Engineer: The site on Recombination protein NinB from Bacteroidales mixes oily side chains with acids and bases, spread over helices, strands and loops. How does a 76-residue minibinder cover the greasy parts while accommodating the charges?

The target sequence is: MKDFRITTPKDKEAVKAYLDRLPDGKRYDVVVKLHREKRTLSQNNLFHLWCSCIADETGEDKARIKILLKEMFLGYKEYGLFGHKTFSLPSTSALDTKQMSEFMNKVQVWASAEMGILLPVPEDEFFYQFEEQYKNRI

The starting binder is: SKLRKLRLRIKLILFAIAAVVRAMREVAEEMRRGKDPEVYRALMRELRAAYEEEMRRLEEAERAFREERERERRRR

Here is the predicted structure of the unmutated complex.
């Protein structure tokens, strides 16, 4: 599989040149997608555990916790396509590593300061116990 | 305890309401500046619906809290 990352116009020309060299008479699949820095699986897993904890502590539905946290700390974002603009809450999967870390830090600080809910990180002494308690919750 | 969970649920709903009100305030400011009024009007309509839903949920949670506090007061 040949992968390209297009950052500059020169990169785009390299992709064009590669496509021009492909043999005639063969079938190819070409995938183009907007590049995003992928978050680590540990961030996704940790956020999932934190949402389960907040849901348990408040008696609120976990799916709703995710929505409320996004409303509180990410807010609605403008999306435009072909002159049509809409607003929606961002997907956490659309956040890069730095954005996700900033978001999760806000959640952790708020939970401790305002809700009295301790949201641990893997480096914390009792993280294993926390993980076992919440890892299989929906 | 049940009272603690209900108290935290009420706090959570209040934070949600504050977030919706903040968003409504921002949208109102953009509309005052004359930007894309149809798009912002549609968003304001959605935010008002969200606000009303959170207010309804708040009332439900407050009622549940009062009822649970009454139950605990009666227990011997």
């Amino acid at each position: 599989m040949k992968d390209f990352r297009i950052t500059t116009p020169k990169d785009k020309e390299a992709v064009k040149a590669y496509l021009d060299r492909l043999p005639d008479g063969k079938r190819y699949d070409v995938v183009v997608k907007l590049h995003r820095e992928k978050r680590t699986l540990s961030q996704n897993n940790l956020f999932h555990l934190w949402c389960s904890c907040i849901a348990d502590e408040t008696g609120e539905d976990k799916a709703r916790i995710k929505i409320l946290l996004k409303e509180m700390f990410l807010g609605y974002k403008e999306y435009g396509l072909f002159g049509h603009k809409t607003f929606s809450l961002p997907s956490t999967s659309a956040l890069d590593t730095k954005q996700m870390s900033e978001f999760m830090n806000k959640v952790q600080v708020w939970a401790s300061a305002e809700m009295g809910i301790l949201l641990p990180v893997p480096e914390d002494e009792f993280f294993y116990q926390f993980e076992e308690q919440y890892k299989n919750r929906i | 305890s049940k009272l603690r969970k209900l108290r935290l649920r009420i706090k959570l709903i209040l934070f949600a309401i504050a977030a919706v009100v903040r968003a409504m305030r921002e949208v109102a400011e953009e509309m005052r500046r004359g930007k894309d009024p149809e798009v912002y009007r549609a968003l304001m309509r959605e935010l008002r619906a969200a606000y009303e839903e959170e207010m309804r949920r708040l009332e439900e949670a407050e009622r549940a809290f009062r009822e649970e506090r009454e139950r605990e007061r009666r227990r011997r």

Analyst: That depends on which side chain sits where. Every structure and binding effect here is a computed prediction, however plausible, and none is a measurement.

Engineer: The starting binder is our working design, and the first trial is R9I+L12D. In its first helix, Arg9 forms a salt bridge with target Glu60, and Leu12 rests against target Thr58, Glu60, Leu68 and Trp110.

Analyst: The pair is predicted to weaken binding severely, and no reliable pose emerges. It probably costs a lot to put an acid on a largely oily patch beside Glu60, but removing the salt bridge could also contribute.

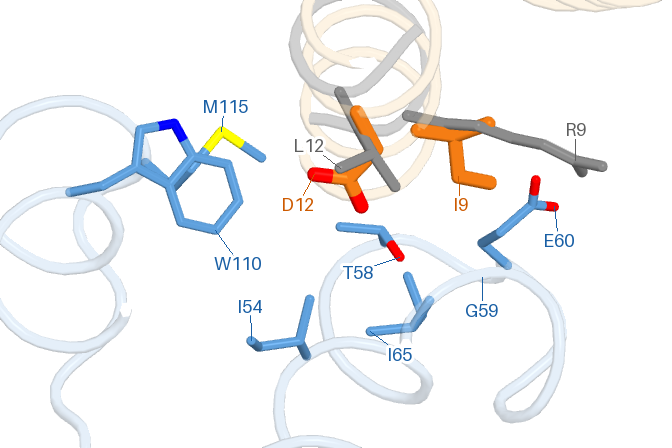
R9I+L12D is laid onto the earlier pose near target Thr58, Glu60 and Trp110, with old side chains gray, new ones orange and target residues blue. These views use one predicted model apiece and draw its polar contacts as dashes; the text goes by what most predictions agree on, which may be fewer bonds.

Engineer: What about L12R+E54L? Besides that leucine, it replaces second-helix Glu54, which pairs with target Arg64 and lies near target Glu71.

Analyst: It comes out far behind in the prediction, again without a trustworthy pose. Positive charge may suit the leucine's surroundings no better than negative charge, though the second substitution also removes an ion pair.

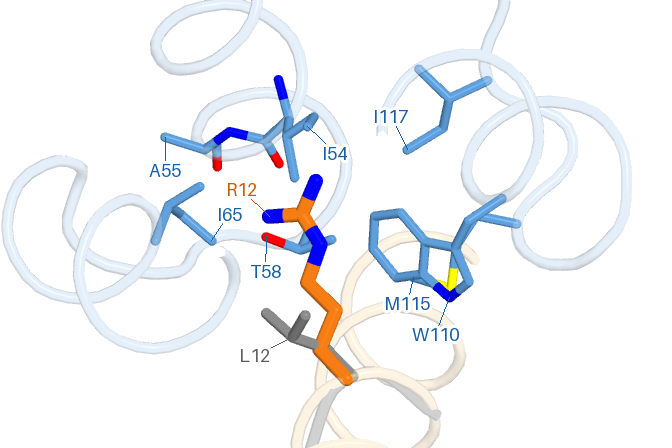
L12R is overlaid on the earlier pose near target Thr58, Ile65, Trp110 and Met115.

Engineer: Take F15V. The binder's Phe15, in the first helix, lies against target Met72, Trp110, Glu114 and Met115.

Analyst: That is predicted to diminish binding. Valine keeps only the Met72 contact. It is hydrophobic, but apparently too short to replace a ring that spans the methionines and tryptophan.

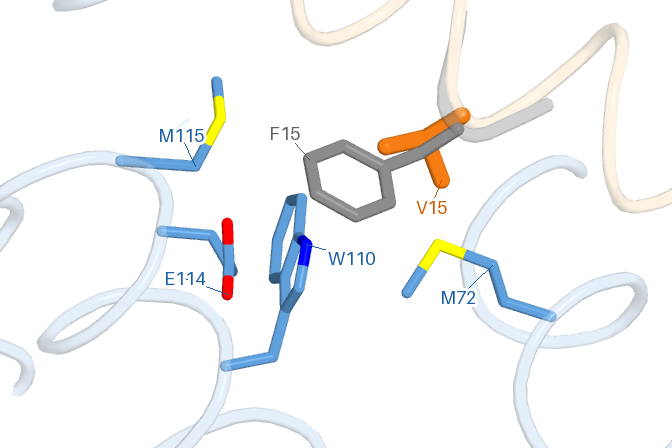
F15V is shown with target Met72, Trp110, Glu114 and Met115.

Engineer: And K5R+F15V? The binder's Lys5, on the same helix, makes a salt bridge and a backbone hydrogen bond to target Asp56.

Analyst: The combination is computed to be unfavorable. Arg5 retains the hydrogen bond and meets target Thr58 and Gly59, but lacks the salt bridge. Val15 again reaches only Met72, which may be explanation enough.

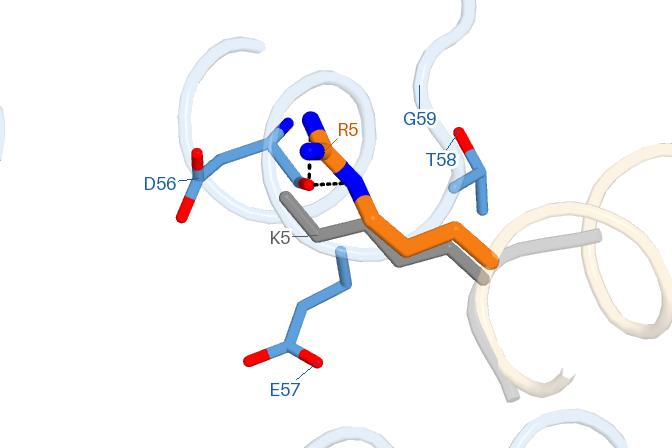
K5R is shown with target Asp56, Glu57, Thr58 and Gly59.

Engineer: R9K changes the base that pairs with target Glu60. What happens?

Analyst: Predicted binding is essentially unchanged, so the working design stays. Lys9 leans on Glu60 without a salt bridge, suggesting that this ion pair is dispensable when a long, positive side chain remains.

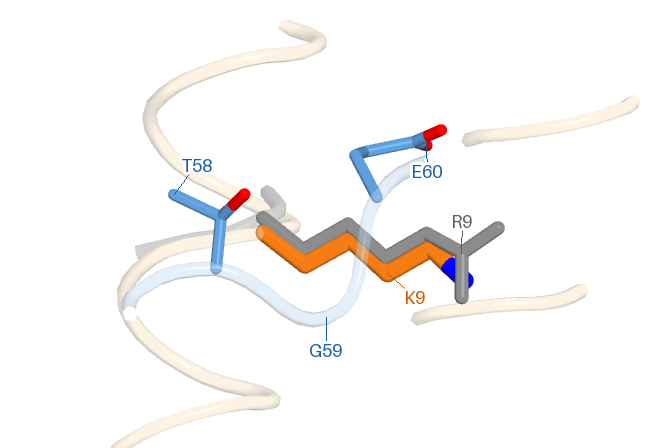
R9K is shown with target Thr58, Gly59 and Glu60.

Engineer: How does A16I fare? The binder's Ala16, in the first helix, touches target Leu68.

Analyst: It is predicted to destabilize the complex. Isoleucine touches the same leucine and finds no additional partner. The contacts don't explain the loss, though a bulkier side chain might crowd this spot.

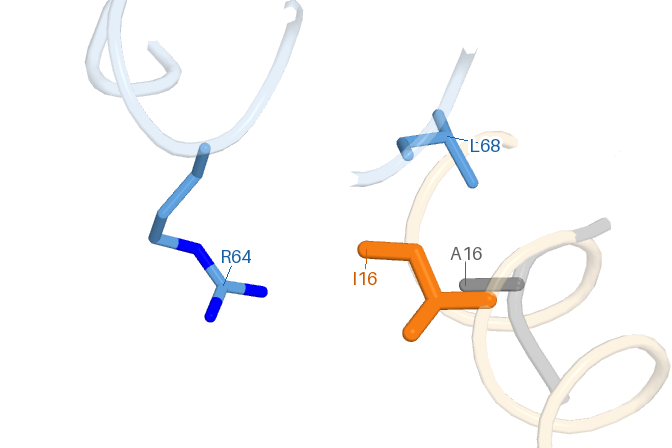
A16I is shown with target Arg64 and Leu68.

Engineer: Consider L12Y alone, replacing the leucine that sits against target Thr58, Glu60, Leu68 and Trp110.

Analyst: It is predicted to weaken binding sharply. Tyrosine contacts target Glu60, Ile65 and Leu68 and hydrogen-bonds to the backbone of Arg64, but loses Thr58 and Trp110. The larger, polar-tipped ring probably cannot settle where leucine does, and new polar contacts fail to compensate.

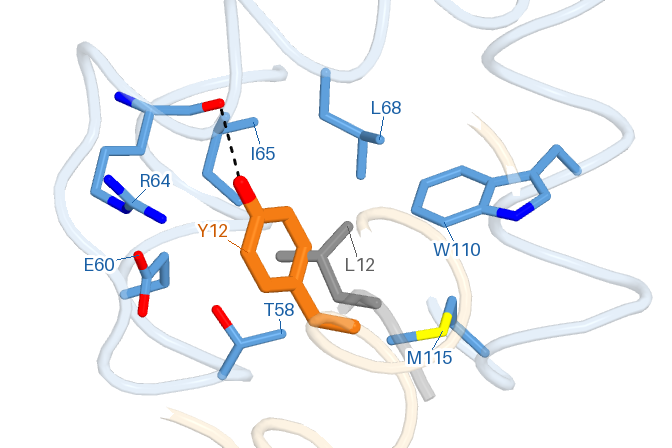
L12Y is shown with target Thr58, Glu60, Arg64, Ile65, Leu68 and Trp110.

Engineer: Next is L8E+R57K. In the binder, first-helix Leu8 contacts target Glu57, Thr58 and Met115, while second-helix Arg57 lies against target Arg64 despite their like charges.

Analyst: This is computed to be highly unfavorable. Glu8 keeps Thr58 and Met115 but loses Glu57. Lys57 gains a salt bridge to target Glu60 and remains near Arg64. I suspect the cost of placing an acid by a methionine and an acidic stretch, but neither substitution is isolated.

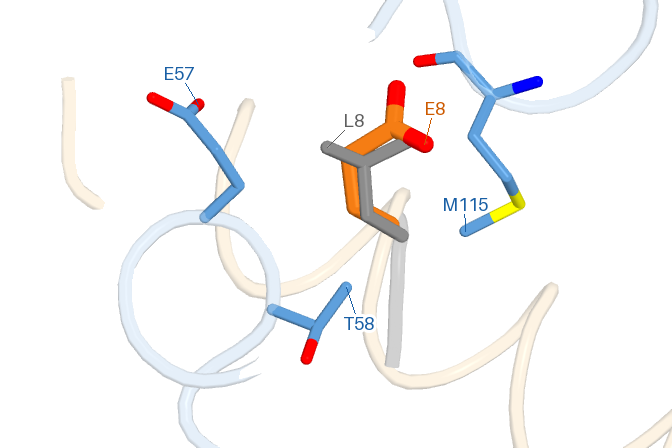
L8E is shown with target Glu57, Thr58 and Met115.

Engineer: L8Y+L43A changes that same leucine along with the binder's Leu43, which meets target Phe87 from the second helix.

Analyst: The pair comes out behind in the prediction. Tyr8 keeps Thr58 and Met115 but loses Glu57, and Ala43 still touches Phe87. The binder's Val27 and Tyr40 pick up target Phe87 and Glu78, respectively. A poorly fitting ring or reduced coverage by alanine could be responsible.

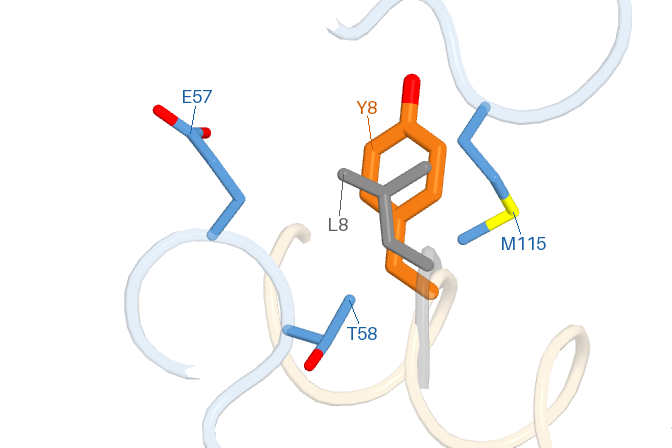
L8Y is shown with target Glu57, Thr58 and Met115.

Engineer: What of K5E+F15L? These replace the lysine bonded to target Asp56 and the ring lying across the methionines and tryptophan.

Analyst: Together they are predicted to diminish binding greatly. Glu5 loses both bonds to Asp56, instead touching target Thr58 and Gly59. Leu15 retains target Met72 and Trp110 but loses Glu114 and Met115. Charge repulsion and thinner packing may both contribute.

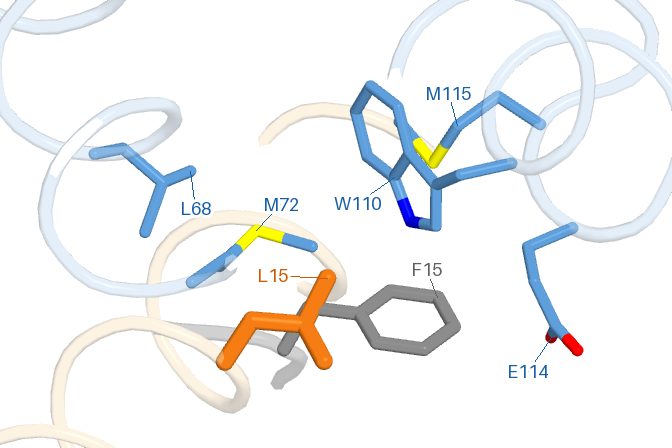
F15L is shown with target Leu68, Met72, Trp110, Glu114 and Met115.

Engineer: Then K5D by itself, at that partner of target Asp56?

Analyst: It is predicted to weaken binding. Aspartate makes neither bond and only grazes target Glu57 and Thr58. A short acid seems a poor match for this acidic end of the target helix.

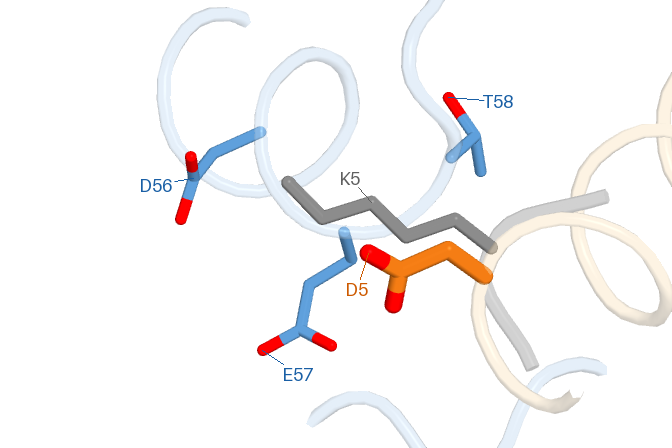
K5D is shown with target Asp56, Glu57 and Thr58.

Engineer: L43K replaces the binder leucine that touches Phe87 on a target strand. What is the result?

Analyst: It is predicted to strengthen binding and joins the working design. Lys43 contacts both target Tyr76 and Phe87 and hydrogen-bonds to the Phe87 backbone. Its carbon chain probably preserves the packing while its amine adds a polar anchor. Elsewhere, the binder's Lys5 exchanges its salt bridge for contacts with target Glu57, Thr58 and Gly59, so that bridge appears optional.

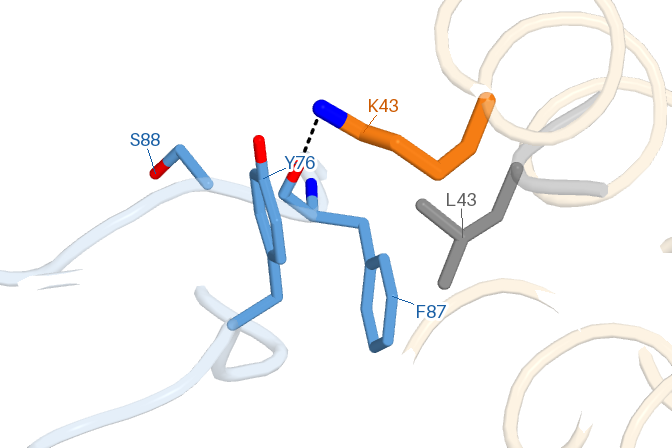
L43K is shown with target Tyr76, Phe87 and Ser88.

Engineer: On that background, take E54F. The binder's Glu54 still pairs with target Arg64.

Analyst: That is predicted to destabilize the complex. Phenylalanine merely brushes Arg64, so it likely gives up an electrostatic attraction for very little packing.

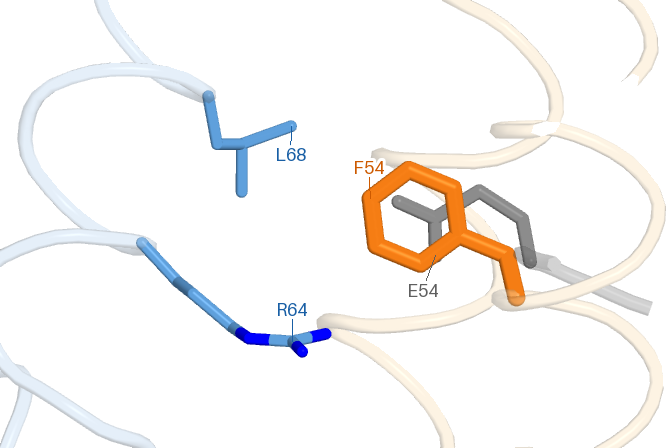
E54F is shown with target Arg64 and Leu68.

Engineer: And A16T, at the alanine beside target Leu68?

Analyst: It comes out about level in the prediction and is not kept. Threonine has only a glancing contact with Leu68, while nearby packing shifts, with gains and losses. The position seems to tolerate a modest increase in size, though not as much as isoleucine brings.

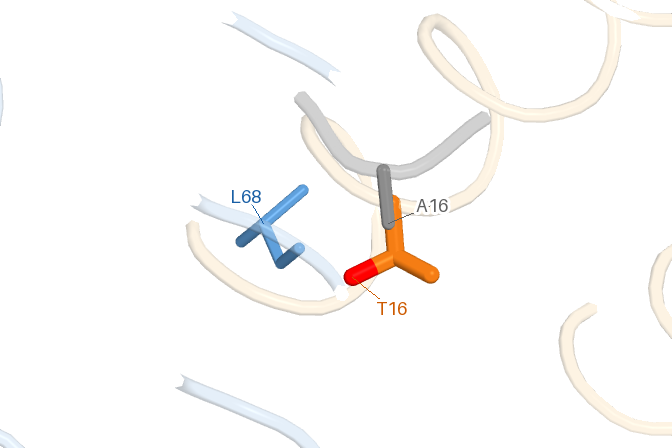
A16T is shown with target Leu68.

Engineer: E54L+R57L replaces both binder residues facing target Arg64, the acid paired with it and the arginine lying against it.

Analyst: This is computed to be strongly unfavorable, and no dependable pose results. Losing the ion pair would be consistent with E54F, and two leucines may suit this charged surface poorly. Their individual contributions remain unknown.

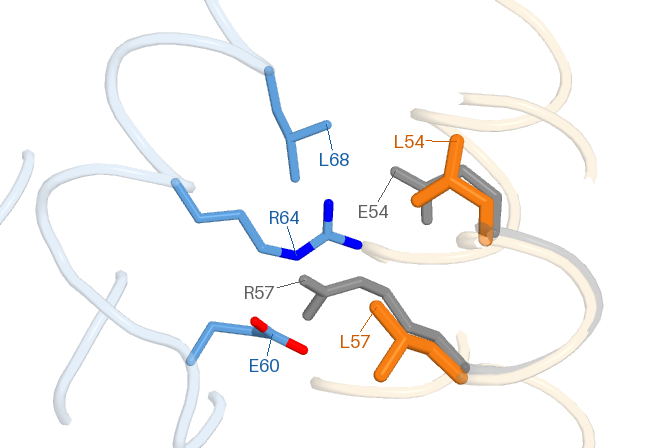
E54L+R57L is laid onto the earlier pose near target Glu60, Arg64 and Leu68.

Engineer: What about V20K+V39L? In the binder, first-helix Val20 hardly reaches target Glu71, and second-helix Val39 now only skims target Lys85 and Thr86.

Analyst: The pair is predicted to boost binding and is carried forward. Lys20 lies against Glu71 and forms a salt bridge with it, while Leu39 packs against Lys85 and Thr86. The binder's Asp36 also pairs with Lys85, although it approaches the like-charged target Glu78. Both longer side chains plausibly close gaps, but neither can take the credit alone.

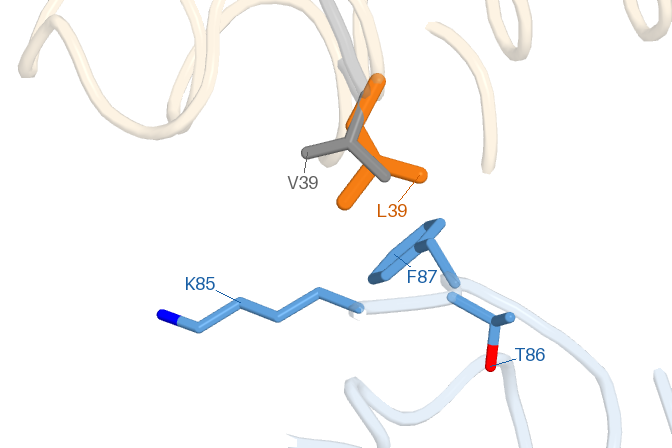
V39L is shown with target Lys85, Thr86 and Phe87.

Engineer: Which design is best overall?

Analyst: The one carrying V20K+V39L+L43K. It comes out far ahead of the start in the prediction, with a confidently modelled interface.

Its sequence is: SKLRKLRLRIKLILFAIAAKVRAMREVAEEMRRGKDPELYRAKMRELRAAYEEEMRRLEEAERAFREERERERRRR

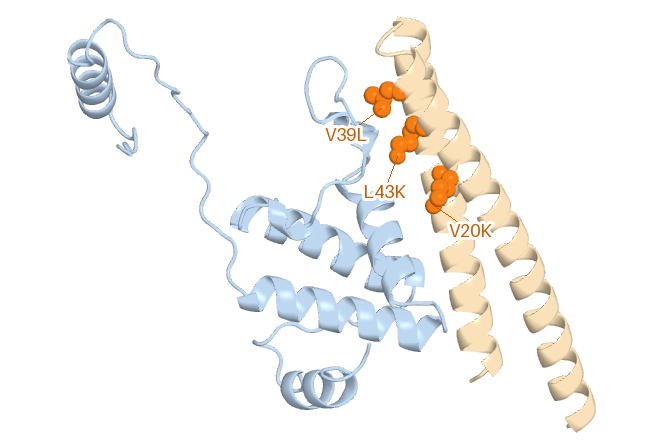
The whole final complex shows the target in pale blue, the binder in pale orange and the side chains that differ from the start as orange spheres.

Engineer: So what does this target want from a binder?

Analyst: The predictions favor a hydrophobic core of binder Leu8, Leu12 and Phe15 over target Thr58, Leu68, Met72, Trp110 and Met115. The evidence is most direct for leucine at 12 and a large ring at 15, since position 8 changes only in combinations. Binder position 16 does best staying small.

Around that core, they favor bases at binder positions 5 and 9 by the acidic stretch, and an acid at 54 facing target Arg64. Lysine at 43 suits the target's Tyr76 and Phe87, offering both packing and a backbone hydrogen bond. Lysine at 20, facing target Glu71, and leucine at 39, facing the strand edge at Lys85 and Thr86, are favored as a pair.

The predictions argue against charges or tyrosine in place of the core leucines, shrinking the ring at 15, an acid at 5, and oily replacements opposite target Arg64.